User: The target is a peptidase S26 domain-containing protein from Rhodanobacteraceae: MAIAWIALIESVGAFVHLGYDPQVTRCLPWRVYAINQQRPDVVEAGRIYVYRARHIPLMRDGASVIKYAAAVAGDRIHVDSKGISINGRYWGPLNPSVMEKGNVGVSDVTKDYTVPVGHVLMLGTEPRSWDGRYWGLLKTSQIFAKARPLW

The starting design is an 83-residue minibinder: GHLSEHELIEMSFEEMADTFILVAKKKGDKEAIKLLKKLKKQGASEETHKAMPKVIKKMFDKYVEDDDYEENFMEALEEVRAR

Co-folded model of the target and the binder:
């Protein structure tokens, strides 16, 4: 009885919140997400998370944003005119129209670095994603939820 | 073009149902209205959380090429939240 009740509580908690991306131009290929607002203890590369934007150009402080955690502490990042690579594997290009709107030049983003502890690189997969390839790293404390694409 | 930095809209199951019912009403989509009202009456569950996105997908596929899709959604959401 108690074990079944605990499992039921956990299952209901996992489906209490939903996320919707109404934008014509998206950061990720999905529009509807199941949102688990239990803050993750460990952010895992390759997983989808929701964060509160803070001090990110062109974004309202407190906005909820969904992207991949593309790189975590210890991962090596390379950005040049051809795009961004993680641990030697190419992720995707720089978008000139996104850079123009963000007032960033290639020289502003060109660098090599290792993601420090307590930080994560958030990237979207869609061409117009405004993400860490341009504005850098997110503190993991800004992540408040895990997300799973439903559609 | 607009940058993809728009806020992800967090909604409860009921809020999402109410919002998309309004979107469907603006489009005269009687089938979507019926399905969404049924899901709302059933309430949040594992089954309805799986079913709701399928209805939303069908609605999106029908309306996405309309110039006013995003505006209609945001207006509906604001109306639901003003209640």

Where do they meet?

Model: The binder's opening loop sets Leu8 among target Tyr33, Val50 and Ile66. A short strand pairs with the backbone of target Leu18 and Tyr20, and helices cover the neighboring surface. All structures and effects on binding here are computational judgments from a predicted interface, not measurements.

User: Would changing binder leucine 3 to tyrosine and serine 4 to lysine be preferred over the starting parent?

Model: No; neither design is predicted to bind better. Leu3's packing against target Leu58, Val98 and Lys101 goes, as does Ser4's backbone hydrogen bond to target Arg128. The replacements only graze the target, though a new salt bridge from binder Glu5 to target Lys101 may compensate. The parent stays unless a design beats it.

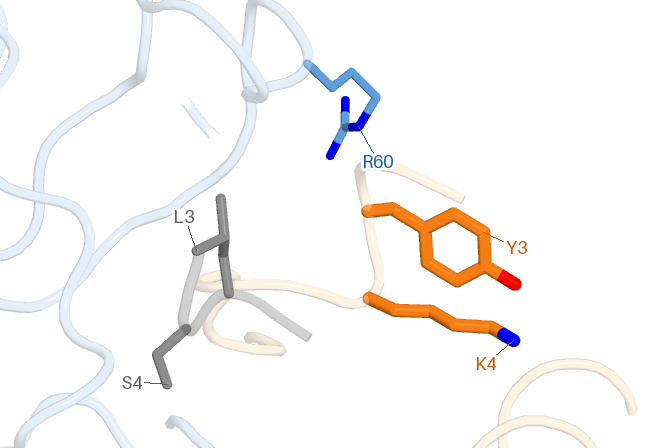
Leucine 3 to tyrosine and serine 4 to lysine near target Arg60, with the old binder overlaid on the new pose, old side chains gray, new ones orange and target residues blue. The close-ups each come from a single predicted structure, whose polar contacts are dashed; the text follows the consensus of the predictions, so the two can differ.

User: Tell me whether glutamate 7 to proline with glutamate 70 to leucine affects binding.

Model: It seems to: predicted binding weakens. Proline cannot keep Glu7's salt bridge to target Arg60, and Leu70 touches target Pro22 but loses Gln23. Either substitution could be responsible.

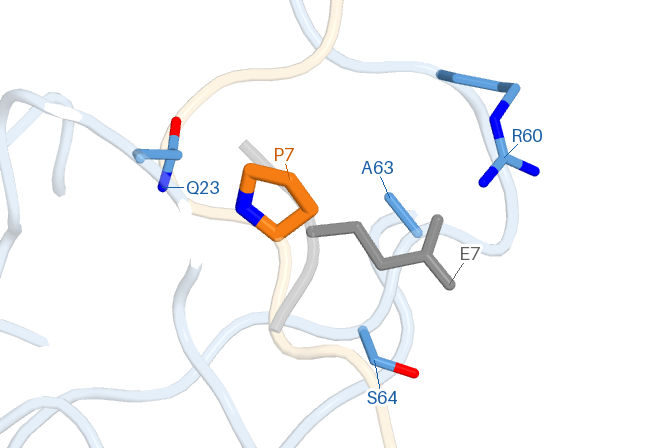
Glutamate 7 to proline, with target Gln23, Arg60, Ala63 and Ser64.

User: Evaluate the effect on affinity of glutamate 7 to valine with tyrosine 69 to phenylalanine.

Model: Predicted affinity decreases. Valine lacks the charge that pairs with target Arg60, and phenylalanine lacks the hydroxyl that bonds to target Tyr20. The design cannot be placed reliably, so these explanations rest on the parent's contacts.

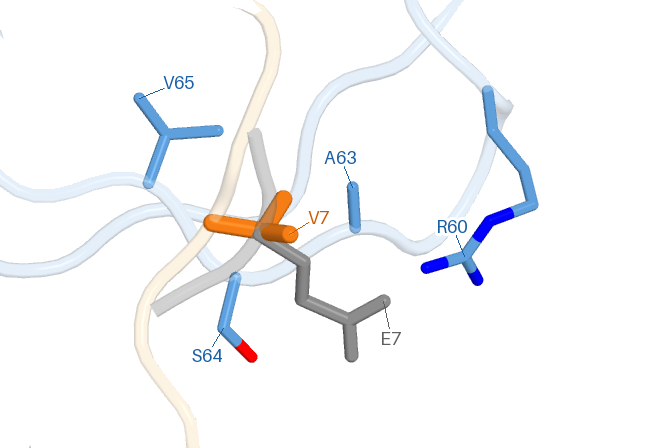
Glutamate 7 to valine, with target Arg60, Ala63, Ser64 and Val65.

User: Assess whether histidine 49 to isoleucine damages binding.

Model: It doesn't; modelled binding improves greatly. His49, in the third helix, bonds to the backbone of target Phe15 and touches Leu18. Ile49 instead rests against target Val16 and Leu150, suggesting that this greasy patch prefers a nonpolar partner. This design becomes the parent.

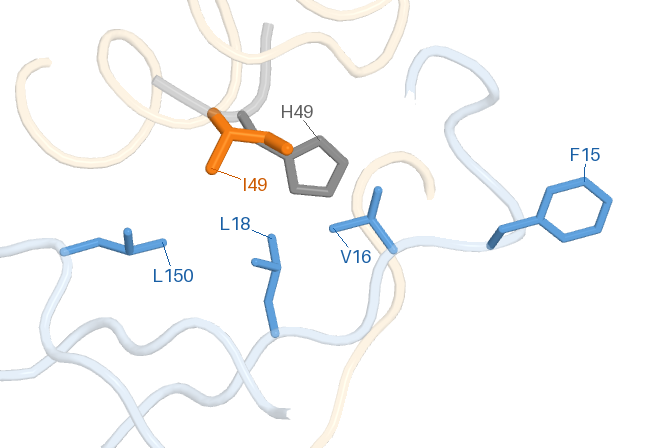
Histidine 49 to isoleucine, with target Phe15, Val16, Leu18 and Leu150.

User: Is isoleucine 9 to valine with proline 53 to alanine better, worse or the same as the parent?

Model: Better, by prediction, and both carry forward. Val9 preserves the strand's contacts with target Tyr20 and Pro22. Ala53 keeps target Val32 and Trp151 but loses Leu150, while binder Glu46 gains a salt bridge to target Arg148. Removing proline may regularize the third helix, though neither substitution is tested alone.

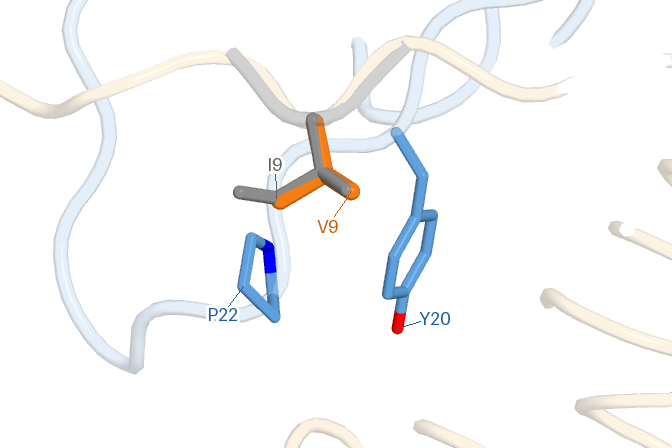
Isoleucine 9 to valine, with target Tyr20 and Pro22.

User: Would serine 4 to phenylalanine with leucine 8 to tyrosine be preferred?

Model: No, the parent is predicted to bind far better. Where Ser4 has no stable partner, Phe4 reaches target Leu58 and Trp130. But Tyr8 loses leucine's packing against target Gly19, Tyr20, Tyr33 and Val50, and binder Glu10 loses its salt bridge to target Arg52. Tyrosine may be too large or polar for this pocket.

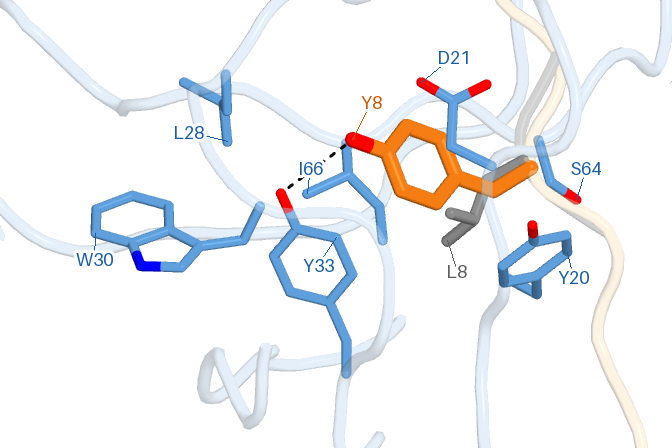
Leucine 8 to tyrosine, with target Tyr20, Asp21, Tyr33, Ser64 and Ile66.

User: Tell me whether glutamate 5 to proline affects binding.

Model: It seems to: computed binding improves. Glu5 only brushes target Met59 and Arg128, whereas Pro5 settles against target Leu58 and Met59. Its ring offers nonpolar surface and may steady the loop, where binder His6 gains contact with target Cys27 and Ser129. Pro5 joins the parent.

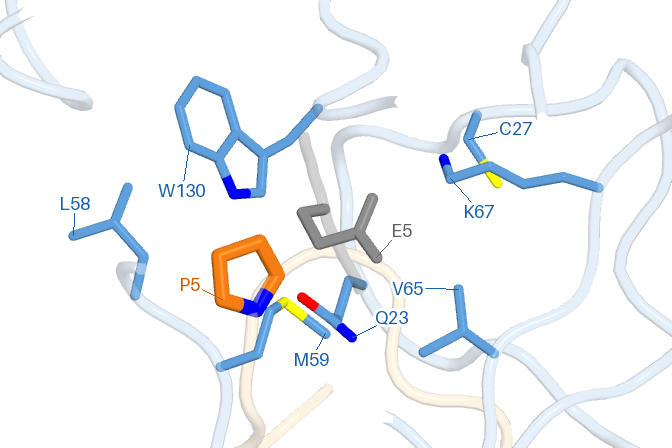
Glutamate 5 to proline, with target Cys27, Leu58, Met59 and Trp130.

User: Evaluate the effect of phenylalanine 20 to tryptophan on affinity.

Model: Expected affinity decreases. Either ring reaches from the first helix to target Tyr20, but binder Ser12 and Phe13 now lose contacts with target Gly13, Ala14 and Val16. The bigger ring may nudge that helix out of position.

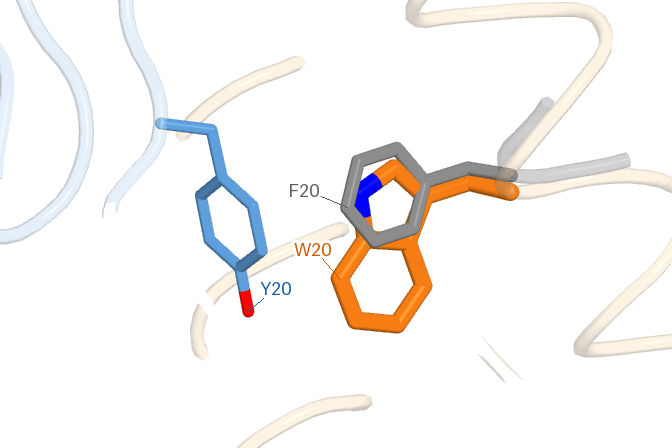
Phenylalanine 20 to tryptophan, with target Tyr20.

User: Assess whether phenylalanine 20 to threonine damages binding.

Model: It doesn't; predicted binding is stable. Thr20 no longer holds target Tyr20, which trades contact with binder Met11 for Met16. Position 20 apparently tolerates losing its ring better than enlarging it. The parent keeps phenylalanine.

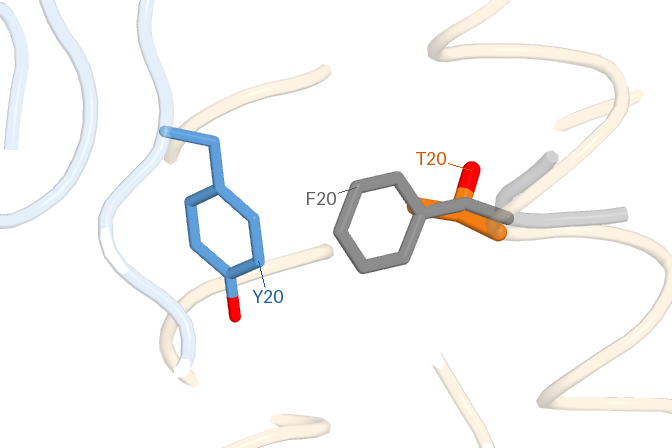
Phenylalanine 20 to threonine, with target Tyr20.

User: Is leucine 8 to phenylalanine better, worse or the same?

Model: Far worse, by prediction. Phe8 keeps leucine's partners and adds target Asp21 and Ile35, so the pocket contacts alone don't explain it. Binder Leu3 loses target Gln23, and binder Ser4 loses target Met59 and Arg60, suggesting that fitting the ring displaces the loop.

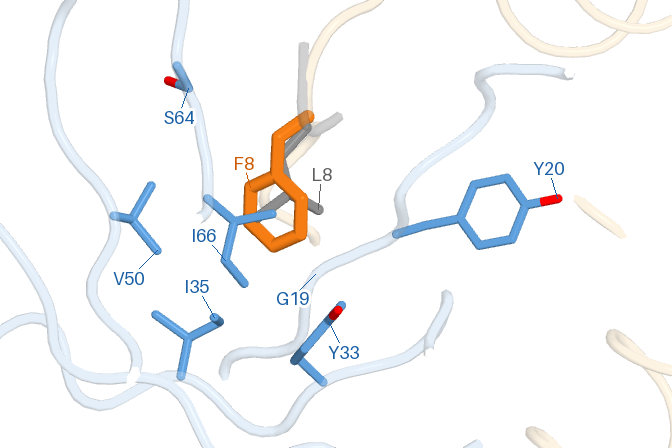
Leucine 8 to phenylalanine, with target Tyr33, Ile35, Val50 and Ile66.

User: Would leucine 3 to tryptophan with serine 12 to isoleucine be preferred?

Model: No, the parent's computed binding is far stronger. There, Leu3 lies against target Pro22 and Gln23, and binder Ser12 against target Ala14. Both replacements add bulk, but with no dependable pose for this design, the cause is unresolved.

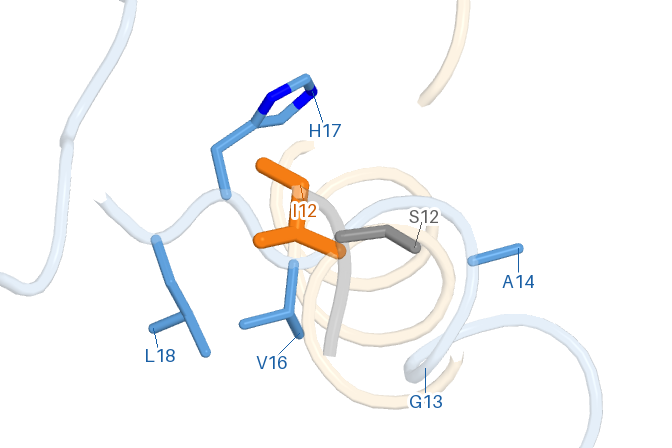
Serine 12 to isoleucine, overlaid on the parent's pose, with target Gly13, Ala14, Val16 and His17.

User: Tell me whether isoleucine 49 to valine affects binding.

Model: It doesn't appear to in the predictions. Ile49 contacts target Leu18 in the current parent, and valine does likewise. A smaller branched nonpolar residue seems sufficient, though isoleucine stays.

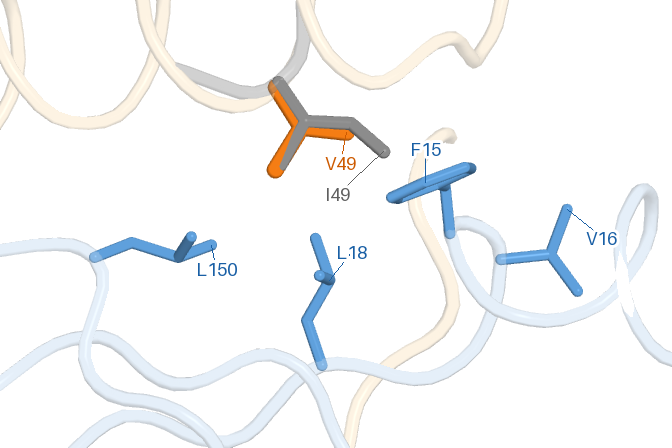
Isoleucine 49 to valine, with target Phe15, Val16, Leu18 and Leu150.

User: Evaluate the effect of phenylalanine 13 to aspartate on affinity.

Model: There is no discernible effect on predicted affinity. At the start of the first helix, Asp13 loses target Gly13 but keeps the packing and backbone hydrogen bond with target Val16. That bond needs no aromatic ring, which may explain the tolerance.

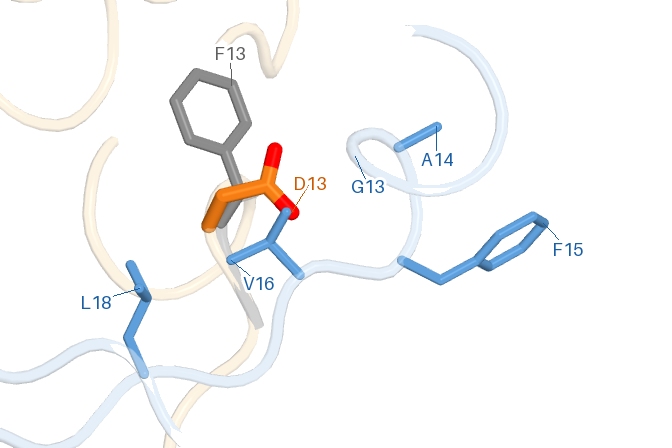
Phenylalanine 13 to aspartate, with target Gly13, Ala14 and Val16.

User: Assess whether histidine 6 to glutamate damages binding.

Model: It doesn't; modelled binding holds steady. Both loop residues sit against target Cys27, Ser129 and Trp130. Glutamate adds a salt bridge to target Lys67, perhaps offset by binder Pro5 leaving target Leu58 and Met59. Histidine stays.

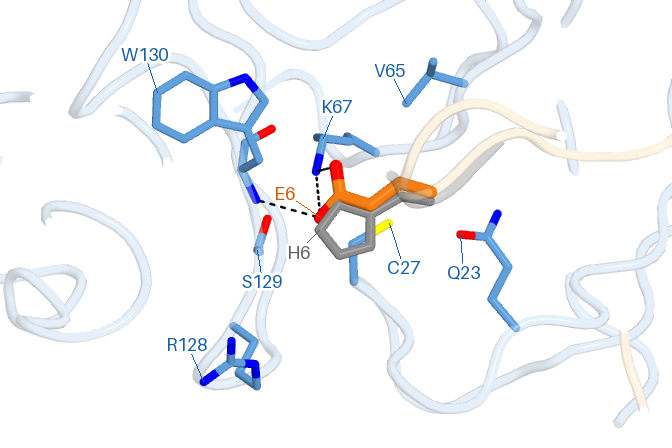
Histidine 6 to glutamate, with target Cys27, Lys67, Ser129 and Trp130.

User: Is glutamate 7 to phenylalanine with leucine 8 to asparagine better, worse or the same?

Model: Far worse, as computed. Phe7 gives up the salt bridge to target Arg60 and leans on target Gln23. Asn8 keeps the backbone bond to target Ser64 but loses target Gly19, Tyr20, Tyr33 and Val50. A polar amide probably suits this pocket poorly, though both substitutions may contribute.

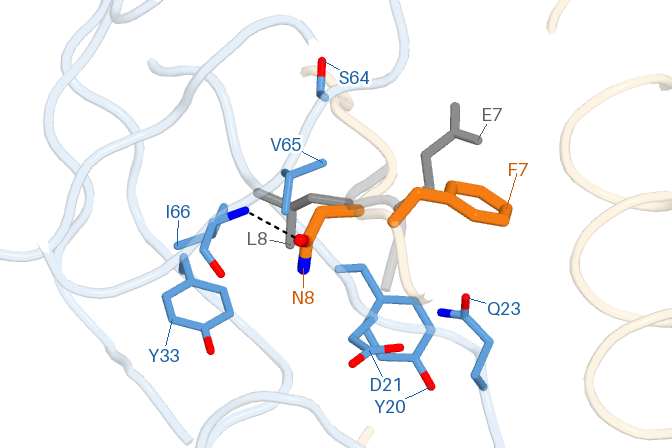
Leucine 8 to asparagine and glutamate 7 to phenylalanine, with target Gln23, Tyr33, Ser64 and Ile66.

User: Would proline 5 to tryptophan be preferred over the parent?

Model: No; neither is expected to bind better. Trp5 keeps target Leu58 and exchanges target Met59 for Val98, Lys101 and Trp130. Since it matches proline, nonpolar contact may matter more here than loop rigidity.

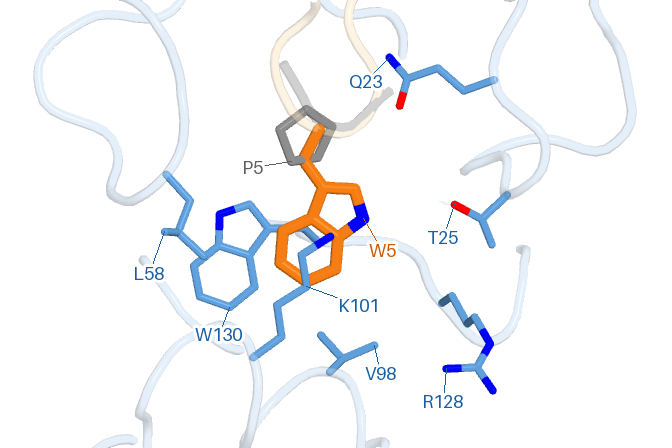
Proline 5 to tryptophan, with target Leu58, Val98, Lys101 and Trp130.

User: Tell me whether histidine 6 to methionine with valine 9 to methionine affects binding.

Model: It seems to: predicted binding weakens sharply. Met6 keeps histidine's packing but loses its hydrogen bonds to the backbone of target Arg128 and Trp130. Met9 retains valine's contacts, while binder Ser4 separates from target Met59 and Arg60. Lost polar anchoring is a plausible cause, but the longer side chain at position 9 could also matter.

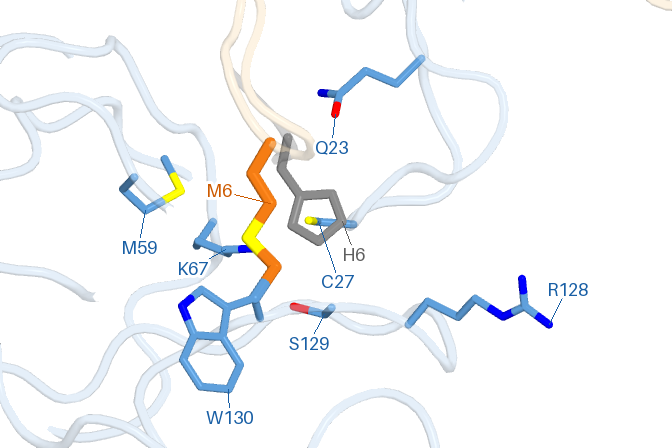
Histidine 6 to methionine, with target Cys27, Arg128, Ser129 and Trp130.

User: Which design is best overall, and what does this target want?

Model: The best combines histidine 49 to isoleucine, isoleucine 9 to valine, proline 53 to alanine and glutamate 5 to proline. It has a confidently modelled interface and is predicted to bind far better than the start.

Its sequence is: GHLSPHELVEMSFEEMADTFILVAKKKGDKEAIKLLKKLKKQGASEETIKAMAKVIKKMFDKYVEDDDYEENFMEALEEVRAR

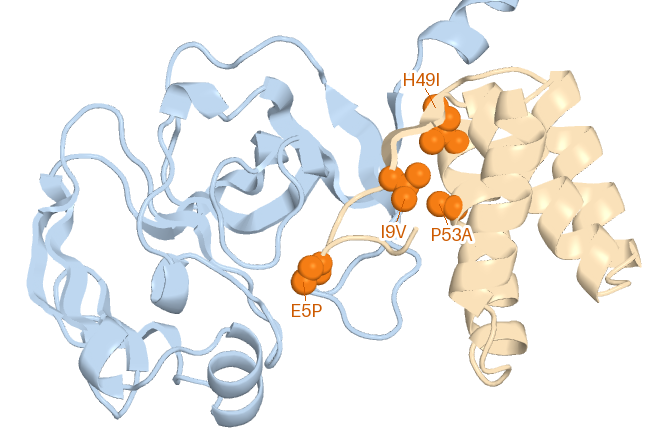
The whole final complex, with the target pale blue, the binder pale orange and side chains that differ from the start as orange spheres.

The predictions favor leucine at binder position 8, in the pocket lined by target Tyr33, Val50 and Ile66, followed by a strand paired with target Leu18 and Tyr20. They favor isoleucine or valine at position 49, proline or tryptophan at position 5, and Val9 together with Ala53.

Among polar residues, they favor histidine or glutamate at position 6, both able to bond to the target's backbone. Glu7 looks worth keeping opposite target Arg60, although it is only ever replaced alongside another substitution. The rings of binder Phe13 and Phe20 each appear dispensable.

They argue against phenylalanine at position 8 and tryptophan at position 20. With less certainty, because the evidence comes from paired substitutions, they also disfavor tyrosine or asparagine at 8, methionines at 6 and 9, and added bulk at 3 and 12.